# Designing a nanobody against a DUF4160 domain-containing protein

The target is a DUF4160 domain-containing protein from Chloroflexota.

Target sequence: MSPTVLRDKGYRFVIYTHDHEPAHVHVMKAENEAVVDIRPDVSLRNNYGFKSREIKDILQITEDNVEYLRDEWDRIHADE

Starting nanobody, numbered sequentially rather than by an antibody scheme: QVQLQESGGGTVQPGGSLKLSCSAAPEIFNDDYNTGWFRQAPGQEREFVAGIMWALNKTYYADSVKGRFTISRDNAMNAVYLQMNSVKAEDTAVYYCAAWAFYLPRPSPGEVDYWGQGTQVTVSS

This is the structural model for those sequences.
């Protein structure tokens, strides 16, 4: 299993095989984590430790890569 | 204290154009908030019309106005605009400026942090 689908600015974007709809990514850096929905829109679901500036960066990176992340979600969960 | 103030409402013929303005207090007009427009026709709930995410510099539109309305902002004026083109009778409503948390692209009315007082737009022949 290779859960990391994107790395940017020290953030790791992870899609787990056992996660369920709605489509989302886990974003991690050090001990912090955010959960970001990617369909229908990019939206913060949960924030565990990131500051507002970091969340703004995370949302920007997510939006810039959203079609790739959606494709990766669909690939990873093809039979769910 | 007034946080959001709309202007530019009025009567317009079908197919015409109208530009709404929203003046925002500096504590709202920044990258902690998205700003946008809702509208309410008589007997209806407030519905999302358009929003602009400051942090992402991205715009969002309700399907009913997409291609006809354009949201924009002017940082020098601390203002957000709604350019309404090709207006229809169903666009008749009170239009509200709204602001909400930066991490929500499309809020429900209950997720809006600040409302303006509203400006009437009437589309009539």
């Amino acid at each position: 299993m290779s859960p990391t689908v994107l790395r940017d600015k020290g953030y790791r974007f992870v899609i787990y095989t056992h996660d369920h709809e709605p489509a989302h990514v886990h974003v991690m850096k050090a001990e912090n984590e955010a959960v970001v929905d990617i369909r229908p829109d990019v939206s913060l679901r949960n924030n565990y430790g990131f500051k507002s500036r970091e969340i703004k960066d995370i949302l920007q990176i997510t939006e810039d890569n959203v079609e790739y992340l959606r494709d990766e979600w669909d690939r990873i969960h093809a039979d769910e | 204290q007034v946080q959001l103030q709309e202007s530019g409402g009025g009567t317009v013929q079908p197919g015409g154009s109208l530009k709404l303005s929203c003046s925002a207090a500096p504590e709202i007009f920044n990258d902690d908030y998205n700003t946008g427009w809702f509208r309410q026709a008589p007997g209806q709930e407030r519905e999302f019309v358009a929003g602009i995410m400051w942090a992402l510099n991205k715009t969002y539109y309700a399907d009913s106005v997409k291609g006809r309305f354009t949201i924009s902002r002017d940082n020098a004026m601390n203002a957000v605009y709604l350019q309404m083109n090709s207006v229809k009778a169903e666009d008749t409503a009170v239009y509200y400026c709204a602001a909400w948390a930066f991490y929500l692209p499309r809020p429900s009315p209950g997720e809006v942090d600040y409302w303006g007082q509203g400006t009437q737009v009437t589309v009539s022949s």

All structures and changes in binding described here come from prediction, not from experiment.

## F to M at position 102

The nanobody's F102, in CDR3, rests against S52, I55, K56 and L59 on a target helix. Replacing it with M is expected to reduce affinity sharply, and the mutant has no reliable binding pose. Methionine is also hydrophobic, but its thin, flexible chain probably cannot cover this patch as a flat ring does.

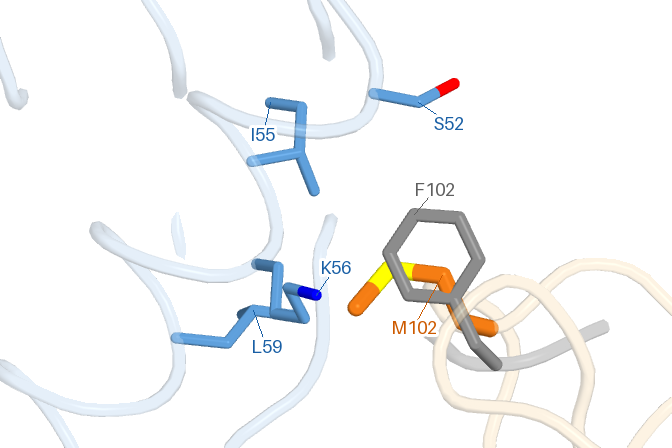
F to M at position 102 beside target S52, I55, K56 and L59, with the old side chain gray, the new one orange and target residues blue. Only one of the repeated predictions is pictured each time, with dashes for its possible hydrogen bonds; the text follows the consensus of the predictions, so the two can differ.

## D to Q at position 31 and L to F at position 56

In CDR1, D31 lies against the target's K56, forming a salt bridge and a backbone hydrogen bond with it. In CDR2, the nanobody's L56 touches target L59, Q60 and E63. With Q and F in their places, computed binding goes down steeply.

The complex cannot be modelled with confidence. The lost charge or the bulkier ring could be responsible, and this mutant does not separate them.

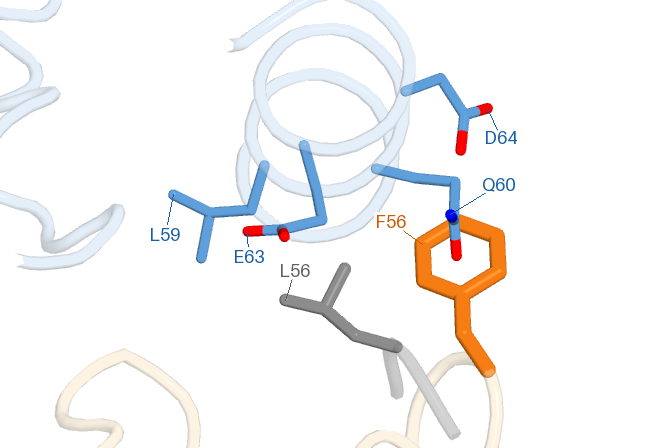
L to F at position 56, laid onto the earlier design's pose, with target L59, Q60, E63 and D64.

## L to F at position 104

L104 in CDR3 only grazes the target's S43. An F here is expected to reduce affinity, and no dependable pose emerges. So light a contact explains little, though a ring might disturb the neighboring Y103, whose backbone hydrogen-bonds to that of target L44.

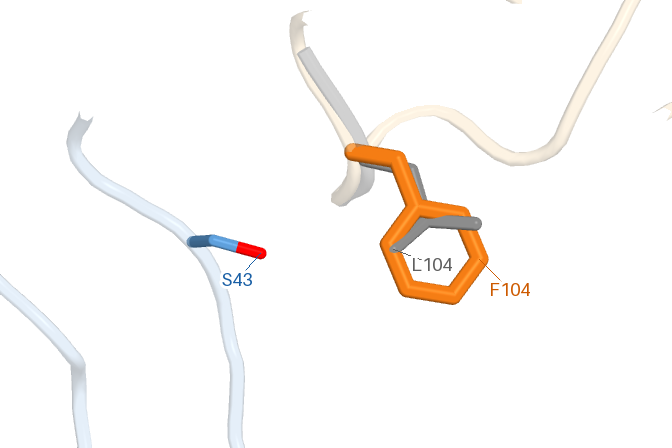
L to F at position 104 near target S43.

## L to W at position 56 and R to T at position 106

This mutant puts W in place of the nanobody's L56, which sits on target L59, Q60 and E63, and T in place of CDR3's R106, which forms a salt bridge with target D41. Computed binding goes far down.

The nanobody's placement becomes uncertain. Tryptophan may crowd the helix, and threonine cannot supply the positive charge, so either edit could do harm.

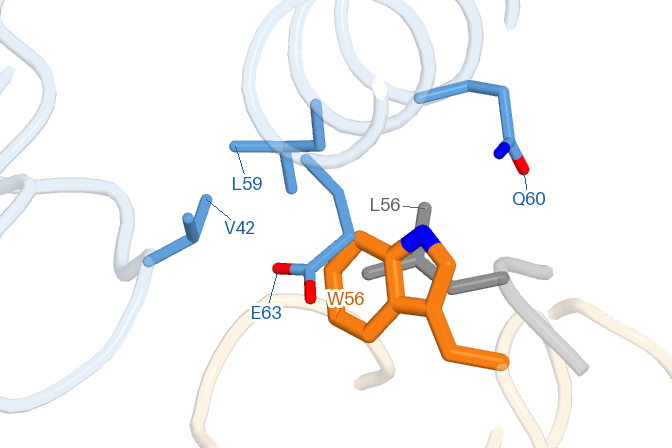
L to W at position 56 with target V42, L59, Q60 and E63.

## D to N at position 31 and Y to L at position 60

Here N replaces D31, the salt-bridge partner of target K56, and L replaces CDR2's Y60, which leans on target D41. Affinity is expected to stay about the same.

N31 and L60 only brush those target residues, which suggests that neither original contact is essential. The nanobody's D32 may be enough to balance the lysine's charge. The starting sequence remains the best design so far.

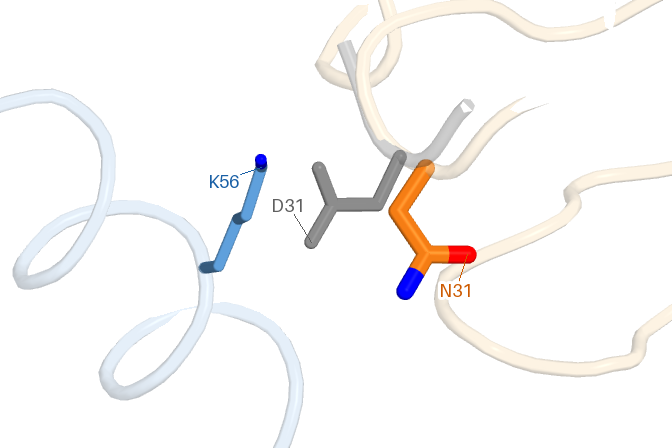
D to N at position 31 beside target K56.

## P to A at position 105

P105 in CDR3 lies against the target's D41 and S43. Changing it to A is expected to enhance affinity, and the edit is carried forward.

A105 still touches D41, and both it and the nanobody's Y103 gain backbone hydrogen bonds with S43. Unlike proline, alanine has a backbone NH to donate and no ring restricting its angles, which probably lets CDR3 settle along the target's strand.

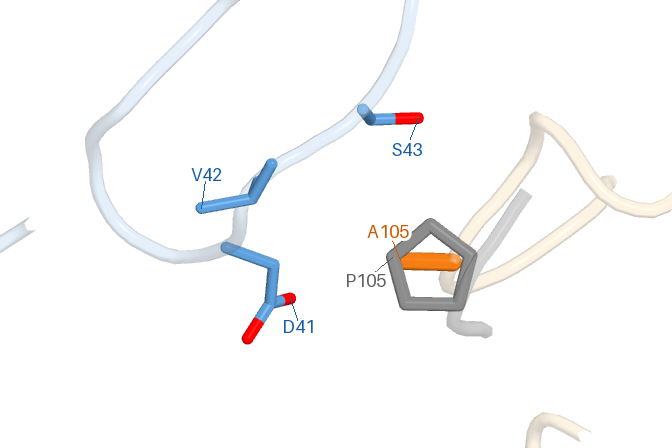
P to A at position 105 with target D41, V42 and S43.

## L to Y at position 104 and E to D at position 111

Both edits are in CDR3, where L104 now skims target S43 and L44, and E111 has no lasting target contact. The pair is expected to reduce affinity greatly compared with the best design so far.

No trustworthy pose is found. The result resembles that of the earlier ring at 104, although the shorter acid at 111 could also alter the loop.

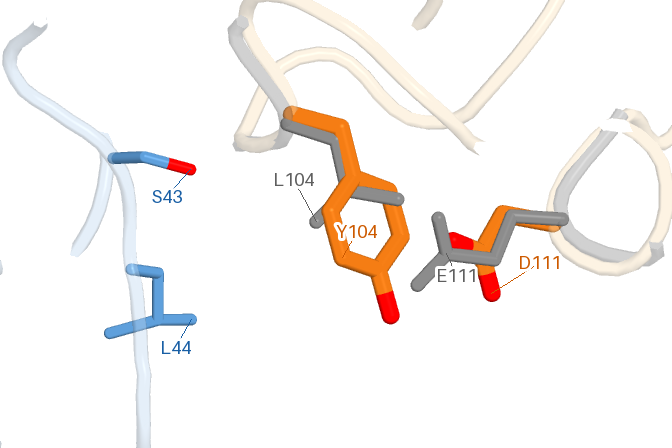
L to Y at position 104 and E to D at position 111, with target S43 and L44.

## K to H at position 58

K58 in CDR2 lies against the target's E63 and forms a salt bridge with it. With H there, computed binding goes down sharply and the pose is unreliable. Histidine is shorter and mostly uncharged at neutral pH, so it is likely a poor partner for the glutamate.

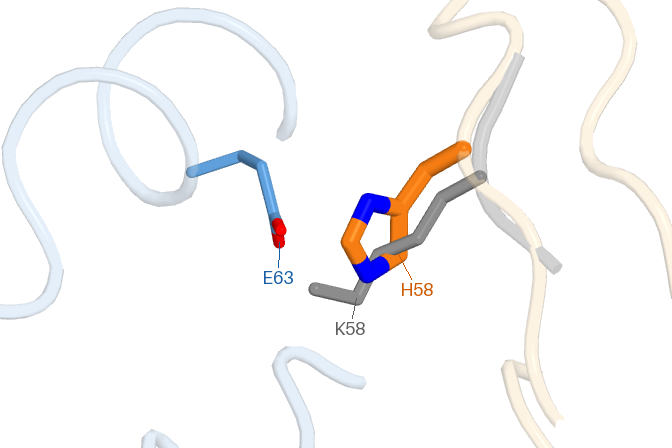
K to H at position 58 near target E63.

## A to V at position 55 and P to A at position 109

A55 in CDR2 makes only glancing contact with target Q60, and P109 in CDR3 stays clear of the target. Together, V55 and A109 are expected to enhance affinity greatly. Both join A105 in the best design so far.

V55 now rests on the target's K56, and the nanobody's L56 also reaches target V42. A109 makes no steady contact. Valine may fill space beside the lysine's hydrocarbon stem, while removing the proline may relax CDR3, but neither edit can be credited alone.

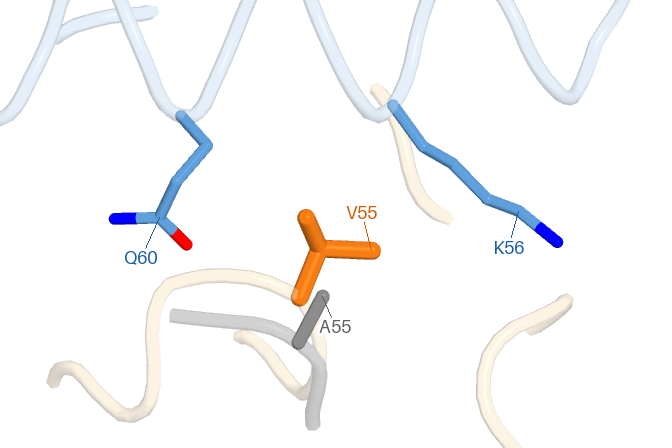
A to V at position 55 with target K56 and Q60.

## N to S at position 34

N34 in CDR1 has no persistent contact with the target. When it becomes S, computed binding goes down.

S34 does not reach the target either, but the nanobody's D31 stops packing against target K56. The effect seems indirect, perhaps because asparagine helps hold the loops in shape.

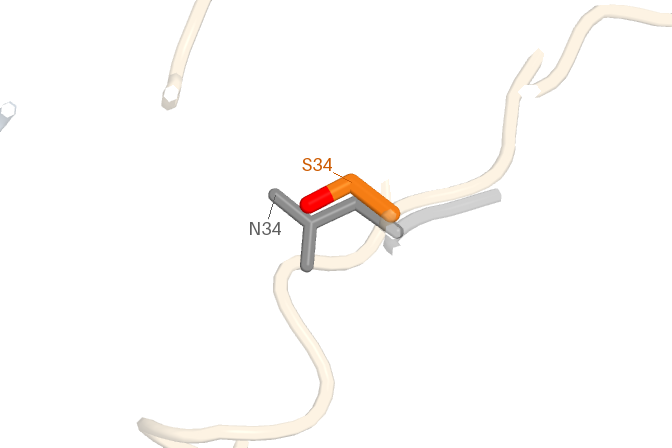
N to S at position 34, with no target residue close enough to draw.

## L to H at position 104

The edit places H at the nanobody's L104, which lightly touches target S43 and L44. It is expected to reduce affinity.

H104 makes the same faint contacts, so these do not explain the loss. Leucine may simply support the loop's shape better than a ring does.

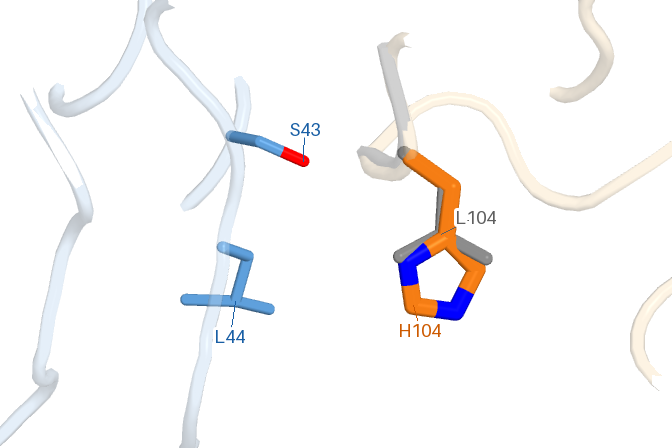
L to H at position 104 with target S43 and L44.

## Y to K at position 60 and L to T at position 104

The nanobody's Y60, resting on target D41, becomes K, and its L104, skimming target S43 and L44, becomes T. Computed binding goes down by a wide margin.

K60 keeps the contact with D41 and adds a salt bridge. However, T104 grazes only S43, and the nanobody's Y103 loses its backbone hydrogen bond with that serine. A loosened CDR3 may outweigh the new charge pair, though the two edits' effects cannot be separated.

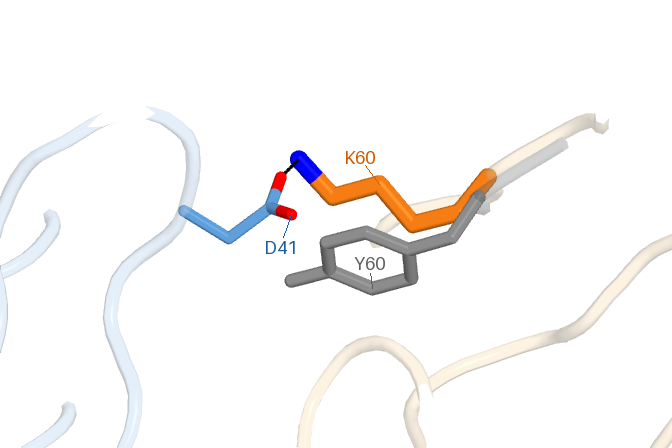
Y to K at position 60 beside target D41.

## F to R at position 102

R takes the place of the nanobody's F102, the ring covering target S52, I55, K56 and L59. A large reduction in affinity is expected.

The nanobody adopts a different pose, in which R102 forms a salt bridge with target E72 and sits near the like-charged target R75. A positive side chain probably suits neither the original hydrophobic patch nor the lysine beside it. As with methionine, losing the ring appears costly.

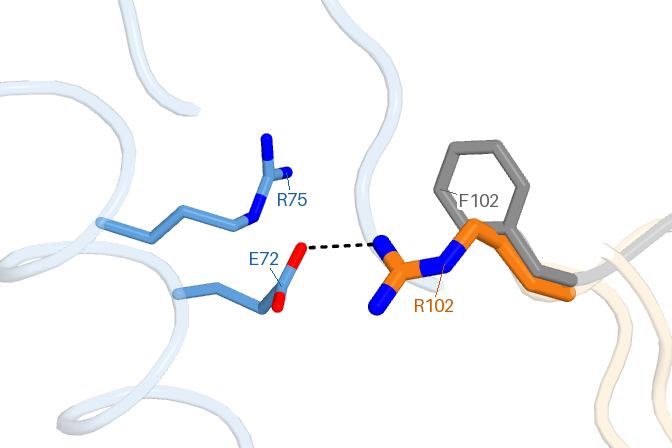
F to R at position 102, with the old binder laid onto the new pose, near target E72 and R75.

## K to H at position 58, alongside V55 and A109

This edit is now made in the design carrying V55 and A109, where K58 still pairs with target E63. Computed binding goes down steeply.

This time there is a pose to inspect, and H58 makes no steady target contact in it. That supports the idea that E63 needs lysine's reach and charge.

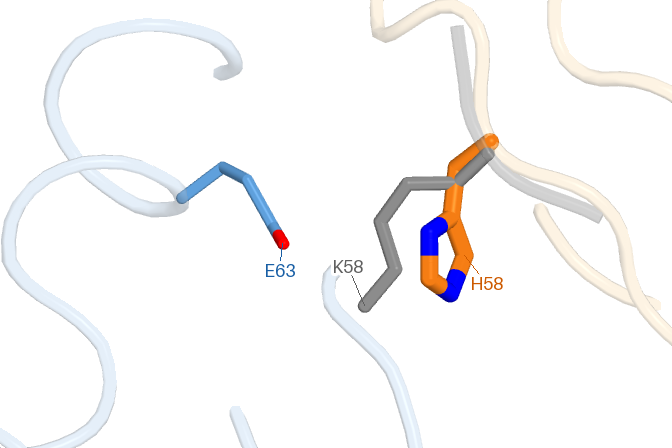
K to H at position 58 near target E63.

## L to I at position 56

The nanobody's L56 sits among target V42, L59, Q60 and E63. Swapping it for its isomer I leaves computed binding essentially unchanged, and L is retained.

I56 keeps the three helix contacts but misses V42, and the nanobody's K58 no longer packs against E63. An aliphatic side chain of this size seems adequate despite the different branching.

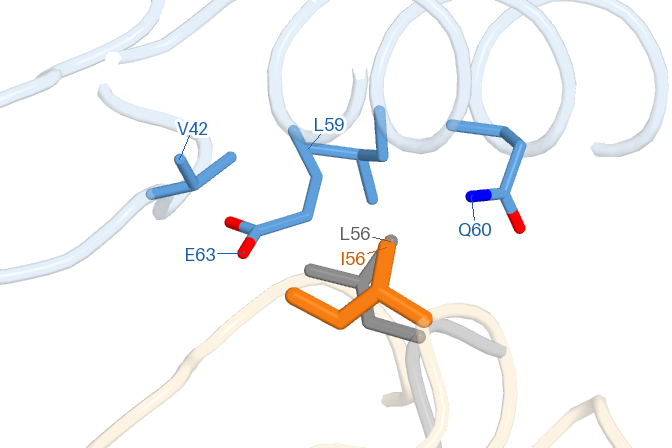
L to I at position 56 with target V42, L59, Q60 and E63.

## L to F at position 56

Here F is the only edit, replacing the nanobody leucine that touches target V42, L59, Q60 and E63. It is expected to reduce affinity severely.

F56 touches the same residues, while the nanobody's K58 loses its packing against E63. Isoleucine loses that packing too without a penalty, so the contacts do not account for the drop. The ring's bulk is the likelier cause, consistent with the earlier mutants carrying F or W here.

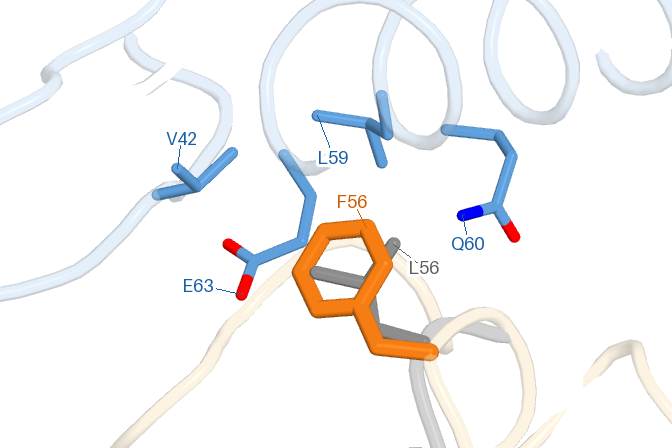
L to F at position 56 with target V42, L59, Q60 and E63.

## D to W at position 31

The nanobody's D31 lies against target K56 and forms a salt bridge with it. With W in its place, computed binding goes down.

W31 hardly reaches the lysine. Since neutral N was tolerated here, albeit with a second edit, tryptophan's size probably matters more than the missing charge.

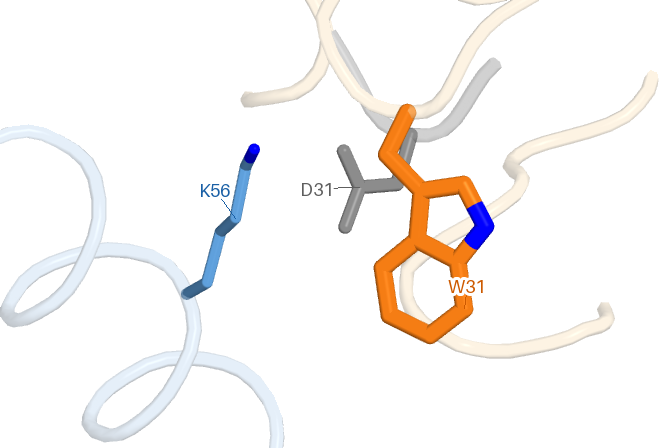
D to W at position 31 beside target K56.

## What the predictions favor against this target

The best design overall carries A to V at position 55, P to A at position 105 and P to A at position 109. Its interface is modelled with confidence, and its expected affinity is far above that of the start.

Final sequence: QVQLQESGGGTVQPGGSLKLSCSAAPEIFNDDYNTGWFRQAPGQEREFVAGIMWVLNKTYYADSVKGRFTISRDNAMNAVYLQMNSVKAEDTAVYYCAAWAFYLARPSAGEVDYWGQGTQVTVSS

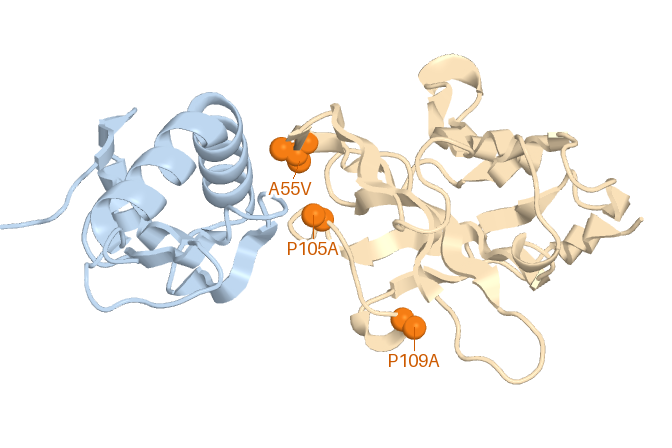
The final complex, with the target pale blue, the nanobody pale orange and side chains that differ from the start as orange spheres.

On the target's helix, the predictions favor an aromatic F102 over I55 and L59, a medium aliphatic L or I at nanobody position 56, and a long, positive K58 facing E63. Target K56 is met by the nanobody's V55 and the acidic D31 and D32, though the charge at 31 appears dispensable.

Along the target's strand, they favor backbone hydrogen bonding from the nanobody's Y103 and A105 to S43 and L44, with alanine preferred to proline at 105. Nearby, target D41 pairs with the nanobody's R106 and touches Y60, neither of which was edited alone.

The predictions argue against M or R at nanobody position 102, H at 58, and large rings at 31 or 56. They also favor keeping L104 and N34, whose replacement lowers computed binding even though they make little or no contact with the target.